The binder covered a mostly loop-built surface on an archaeal dinitrogenase iron-molybdenum cofactor biosynthesis domain-containing protein, where aromatic side chains and the end of the chain lay within a rim of charged residues.

Target sequence: MVHVERIEFGEIVIEGRRYAHDVTIHPDGRVTPRSGGHHIRREEVEVVLREGAEVVVVGCGIYGVAKMREEDVEALRSKGAEIHLLKSPDAVEVLKKLSGKRRVGAIIHVTC

Starting design, a 70-residue minibinder of three helices: DEREEARRLAEEFMTEEDFDEYERAFMQMKRDAKNNGIDETSPEFREKRDKMFYNLALNKKKEKLKKKLQ

A model of the two together, with the target as the first chain:
Amino acid sequence: MVHVERIEFGEIVIEGRRYAHDVTIHPDGRVTPRSGGHHIRREEVEVVLREGAEVVVVGCGIYGVAKMREEDVEALRSKGAEIHLLKSPDAVEVLKKLSGKRRVGAIIHVTC
Amino acid sequence: DEREEARRLAEEFMTEEDFDEYERAFMQMKRDAKNNGIDETSPEFREKRDKMFYNLALNKKKEKLKKKLQ
């Protein structure tokens, strides 16, 4: 997974590139835009799991307003998925700690 | 605790349009900070950002309560 350098309100910096929008960070290192705002869909997590992510980190925004439905989180966890839902600054710190040690995917909301 | 209260207020009382309003207000605050040489990563700037969010969320609660009394 690529190196996430920092997050500020409205942007995330990954490998020296600035993204002023929400991103999906794939376990192979690709960074793609996501839409959906404050609703993180189960399918977004399923994509990175299918790509071989051992751990999925969900950044729920600077204030934690974005979320997954509780039912979706439970359904994925019941199938063995390891999912961390955190405010996005905390999510970035977790990604920094896991990078290079585990195969990680991430879904990051960069505003509220 | 103030951050958690702000999140709860936002979840209950803010719409997507209100989040857009906050984002616009923050972008203006960021521009003003840049023009005045203020470090956007400083704890002081982040505290001001967070207080602005809290105040907006609280104002939306007040607006909803006012509408109920009408």

At the outset, binder helices 2 and 3 gathered around the target's Phe9, Tyr63 and Cys112, while helix 1 reached its Gly64 and Lys87. All structures were predicted, and each outcome came from comparing computed interface scores, with nothing measured.

## Round 1: positions 7 and 50

Arg7Tyr with Asp50Trp scored far below the starting design. Both original residues had touched target Tyr63, the aspartate through a hydrogen bond. Two added rings may have crowded that tyrosine, but the variant could not be placed reliably on the target.

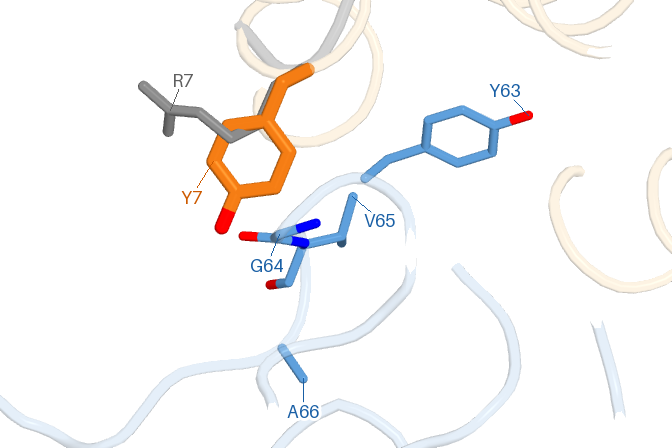
Arg7Tyr overlaid on the earlier pose near target Tyr63 and Gly64, with the old side chain gray, the new one orange and target residues blue. Only one of the repeated predictions is pictured each time, with dashes for its possible hydrogen bonds; the description keeps to bonds found in a majority of the models.

## Round 2: positions 19 and 22

Phe19Arg and Tyr22Trp together brought a large predicted loss. Binder Phe19 had covered target His38, Val65 and Cys112, and binder Tyr22 had lain against target Phe9, Tyr63 and Cys112. No dependable binding mode remained, perhaps because a charge and a wider ring fitted poorly into this largely nonpolar patch.

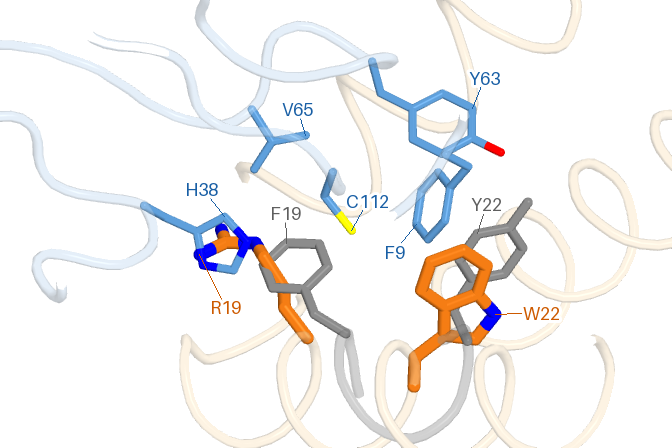
Phe19Arg and Tyr22Trp among target Phe9, His38, Tyr63, Val65 and Cys112.

## Round 3: positions 11 and 22

The pairing of Glu11Ser with Tyr22Asp was computed to be highly unfavorable. Binder Glu11 had only grazed the target, so exchanging the central ring at 22 for a carboxylate seemed the likelier cause, although the modelled complex was too uncertain to show it.

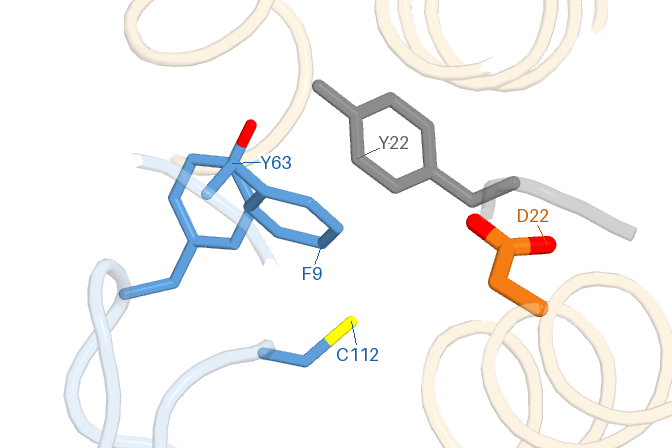
Tyr22Asp beside target Phe9, Tyr63 and Cys112.

## Round 4: position 11

Glu11Leu was predicted to bind better and became the best design so far. Where the glutamate had merely brushed target Gly64 and Lys67, leucine settled against Val65, probably extending the hydrophobic interface.

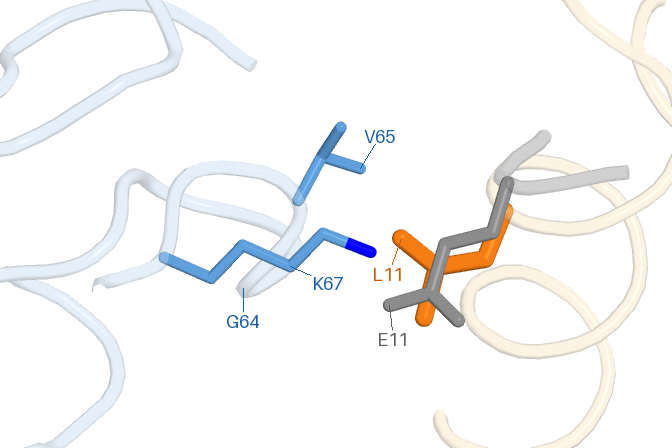
Glu11Leu near target Gly64, Val65 and Lys67.

## Round 5: positions 3 and 49

Arg3Glu with Arg49Gln scored about level with the best design so far and was not kept. Binder Glu3 gained a salt bridge to target Lys87, but Gln49 lost the arginine's packing against target Phe9 and its hydrogen bond to Tyr63. Contacts with target Thr111 and Glu8 also disappeared, so gains and losses may have cancelled.

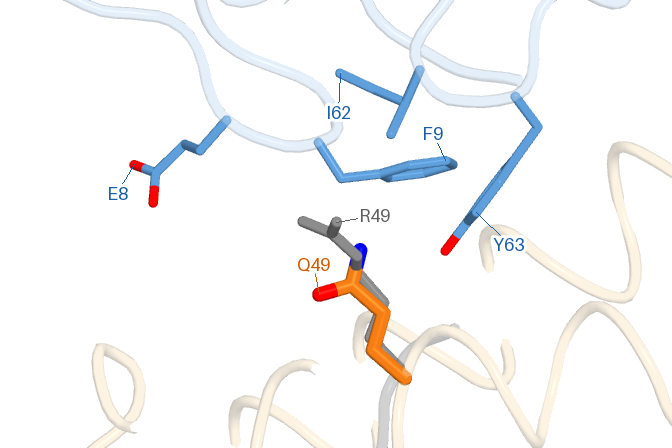
Arg49Gln beside target Phe9 and Tyr63.

## Round 6: position 22

Tyr22Thr, on its own, was far inferior by the score. Threonine reached target Phe9 and Cys112 but gave up both packing and hydrogen bonding with Tyr63. The binder shifted, and helix 1 lost its contacts with target Gly64, Val65 and Lys87 while forming others. A ring at 22 thus appeared to set the position of the whole binder.

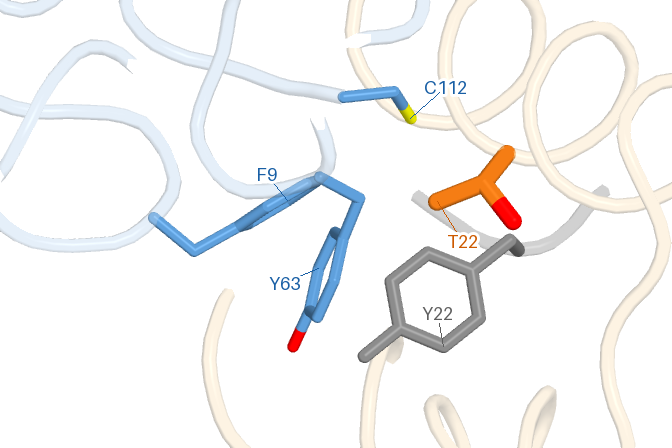
Tyr22Thr among target Phe9, Tyr63 and Cys112.

## Round 7: positions 7, 16 and 23

Combining Arg7Ile, Glu16Arg and Glu23Arg gave a steep predicted loss. The original residues had made hydrogen bonds to the target's Gly64 backbone, His38 and Thr111, respectively. Removing a donor and reversing two charges plausibly disrupted these links, but without a credible structure no single edit could be blamed.

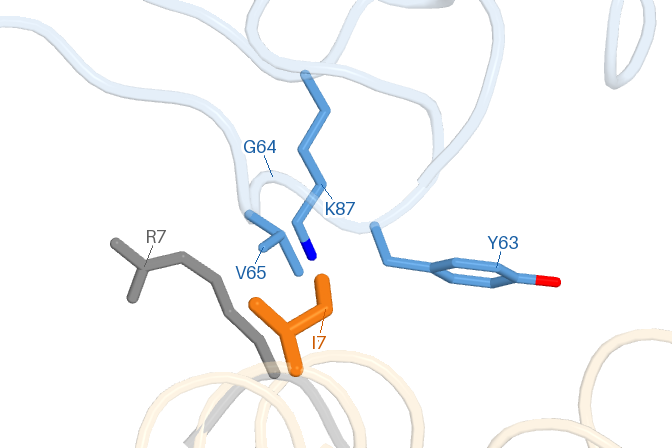
Arg7Ile overlaid on the earlier pose near target Tyr63, Gly64 and Lys87.

## Round 8: positions 11 and 26

With Leu11Val and Phe26His, the design was predicted to bind much worse. Position 11 still met target Val65 and position 26 still met target Phe9, so the contacts did not explain the drop.

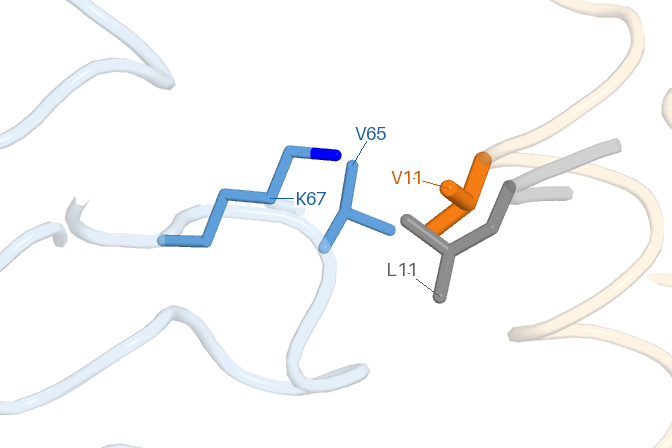
Leu11Val next to target Val65 and Lys67.

## Round 9: positions 7, 27 and 36

Arg7Glu, Met27Leu and Asn36Ala together scored above the best design so far and were carried forward. Binder Glu7 stayed against target Tyr63 and traded the arginine's bond to Gly64 for a salt bridge with Lys87, replacing binder Glu4 in that role. Binder Leu27 newly contacted target Phe9, while Ala36 remained off the interface.

Binder Arg3 also bonded to the backbone of target Ile62, though the packing against target Val65 and the hydrogen bond to Thr111 lapsed. Charge pairing and fuller burial of target Phe9 could each have contributed.

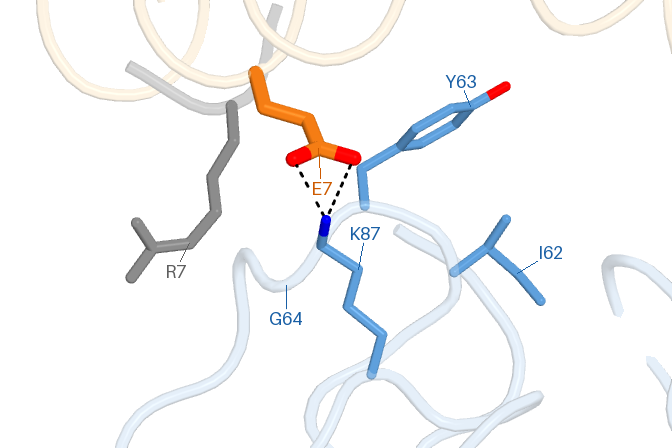
Arg7Glu with target Ile62, Tyr63, Gly64 and Lys87.

## Round 10: position 23

Glu23Asp was computed to be roughly neutral and was set aside. Glutamate had simply rested against target Thr111, whereas the shorter aspartate added hydrogen bonds to Thr111 and the Cys112 backbone. Changes at the rim may have offset these, as binder Arg46 lost its salt bridge to target Glu8 and binder Lys30 switched from target Glu11 to Glu8.

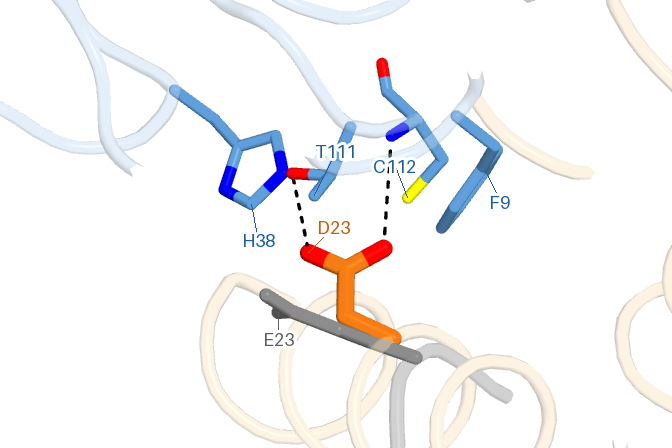
Glu23Asp near target His38, Thr111 and Cys112.

## Round 11: positions 23 and 26

Glu23Asp, now joined by Phe26Ala, produced a predicted gain, and both edits were kept. Aspartate made the same bonds as in round 10, alanine still touched target Phe9, and binder Leu11 again met target Val65. Since aspartate alone had been neutral, the smaller residue at 26 apparently made the difference in this setting, perhaps by letting helix 2 sit more comfortably.

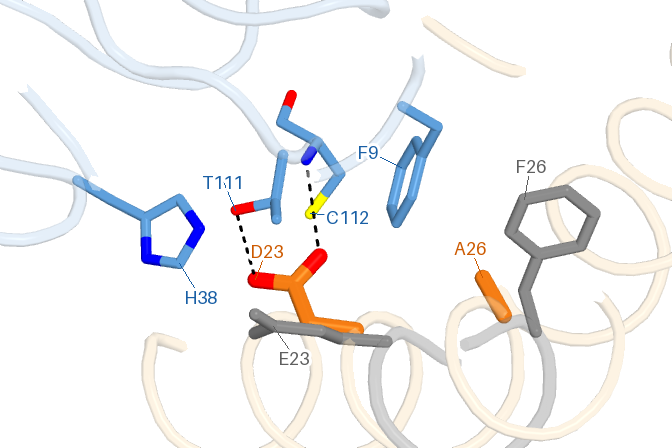
Glu23Asp and Phe26Ala facing target Phe9, Thr111 and Cys112.

## Round 12: positions 20 and 22

The variant with Asp20Asn and Tyr22Phe was superior by the score and became the best design so far. Position 20 only skimmed target His38 before and after. Phenylalanine preserved the packing against target Phe9, Tyr63 and Cys112 without the hydrogen bond to Tyr63. The hydroxyl therefore seemed dispensable, although either edit could have supplied the gain.

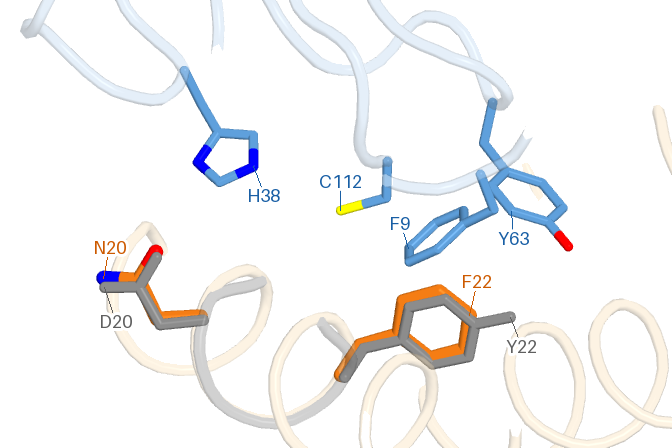
Tyr22Phe and Asp20Asn with target Phe9, His38, Tyr63 and Cys112.

## Round 13: positions 7 and 26

Glu7Gln plus Ala26Lys was computed to be strongly unfavorable. The first edit removed the charge that had paired with target Lys87, and the second put a long cation where alanine had touched target Phe9. Either could have hurt, and the prediction offered no trustworthy arrangement to inspect.

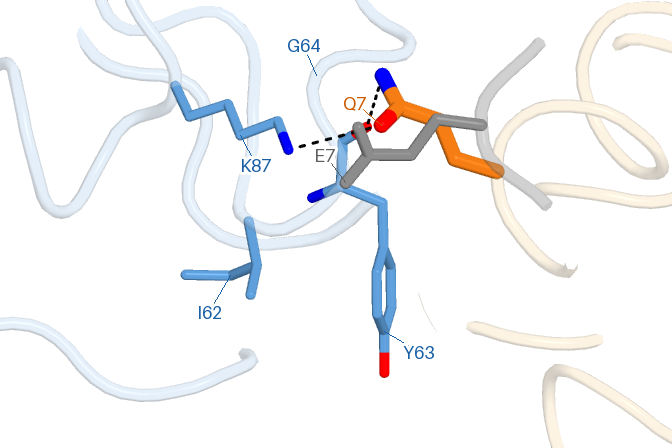
Glu7Gln near target Tyr63 and Lys87.

## Round 14: positions 19 and 35

Phe19Leu and Asn35Ala left the score essentially unchanged and were not adopted. Leucine covered target His38, Val65 and Cys112 as phenylalanine had, binder Phe53 picked up contacts with the latter two, and position 35 stayed clear of the target. Hydrophobic bulk seemed sufficient at 19, even without a ring.

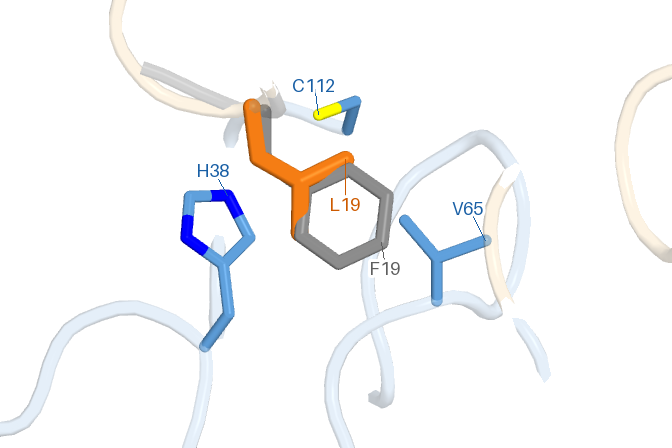
Phe19Leu against target His38, Val65 and Cys112.

## Round 15: positions 22 and 23

The reversions Phe22Tyr and Asp23Glu scored below the best design so far. Tyrosine recovered its hydrogen bond to target Tyr63, but glutamate lost aspartate's bonds to target His38, Thr111 and the Cys112 backbone. The longer acid probably fitted that polar cluster less well, though its effect was not isolated here.

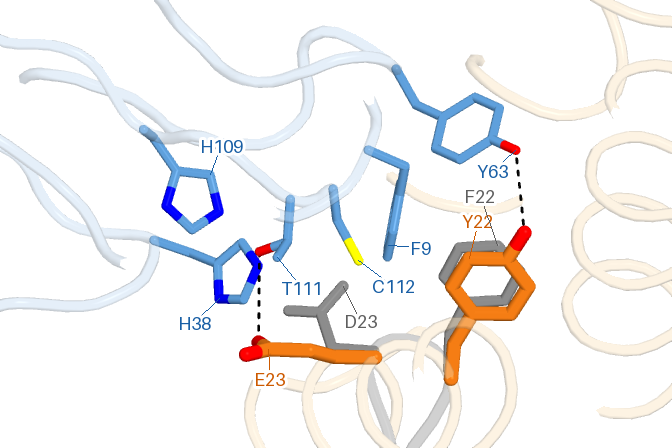
Phe22Tyr and Asp23Glu with target His38, Tyr63, Thr111 and Cys112.

## Round 16: positions 13, 34 and 69

Phe13Tyr, Lys34Arg and Leu69Asn yielded neither a clear predicted gain nor a loss, and were dropped. Positions 13 and 69 made no lasting target contact in either form, and Arg34 came only fleetingly near target Glu11, consistent with so little change.

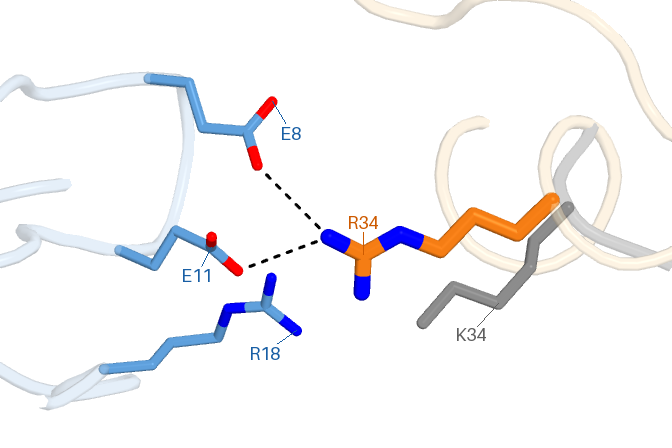
Lys34Arg near target Glu8, Glu11 and Arg18.

## The resulting design

The best design overall came from round 12 and was predicted to bind far better than the start, with a confidently modelled interface. It carried Arg7Glu, Glu11Leu, Asp20Asn, Tyr22Phe, Glu23Asp, Phe26Ala, Met27Leu and Asn36Ala.

Final sequence: DEREEAERLALEFMTEEDFNEFDRAALQMKRDAKNAGIDETSPEFREKRDKMFYNLALNKKKEKLKKKLQ

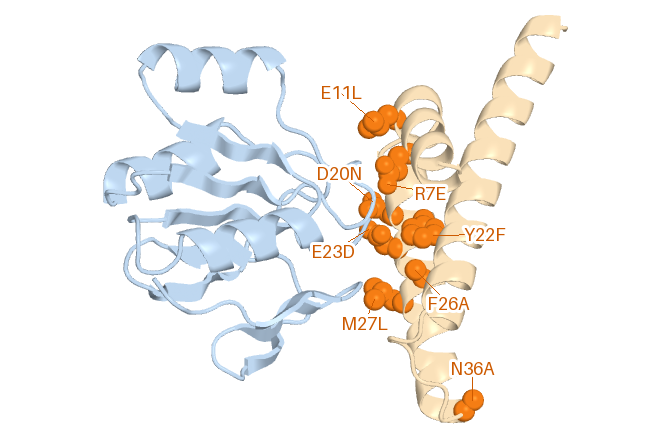
The final complex, with the target pale blue, the binder pale orange and side chains that differ from the start as orange spheres.

The predictions favored a hydrophobic center on the binder: a phenyl ring at 22 against target Phe9, Tyr63 and Cys112, phenylalanine or leucine at 19, leucine at 11 against target Val65, and alanine at 26 with leucine at 27 over target Phe9. Around it, they favored an acid at 7 facing target Lys87 and, alongside the small residue at 26, aspartate at 23 bonding to target His38, Thr111 and Cys112. Binder Arg49, Asp50 and Phe53 continued to surround target Tyr63, while binder Glu16 and Lys30 held target His38 and Glu11.

The clearest thing to avoid was a small polar residue at 22. The predictions also disfavored, though only in combined edits, arginine at 16, 19 or 23, tryptophan at 22 or 50, histidine or lysine at 26, and uncharged replacements at 7.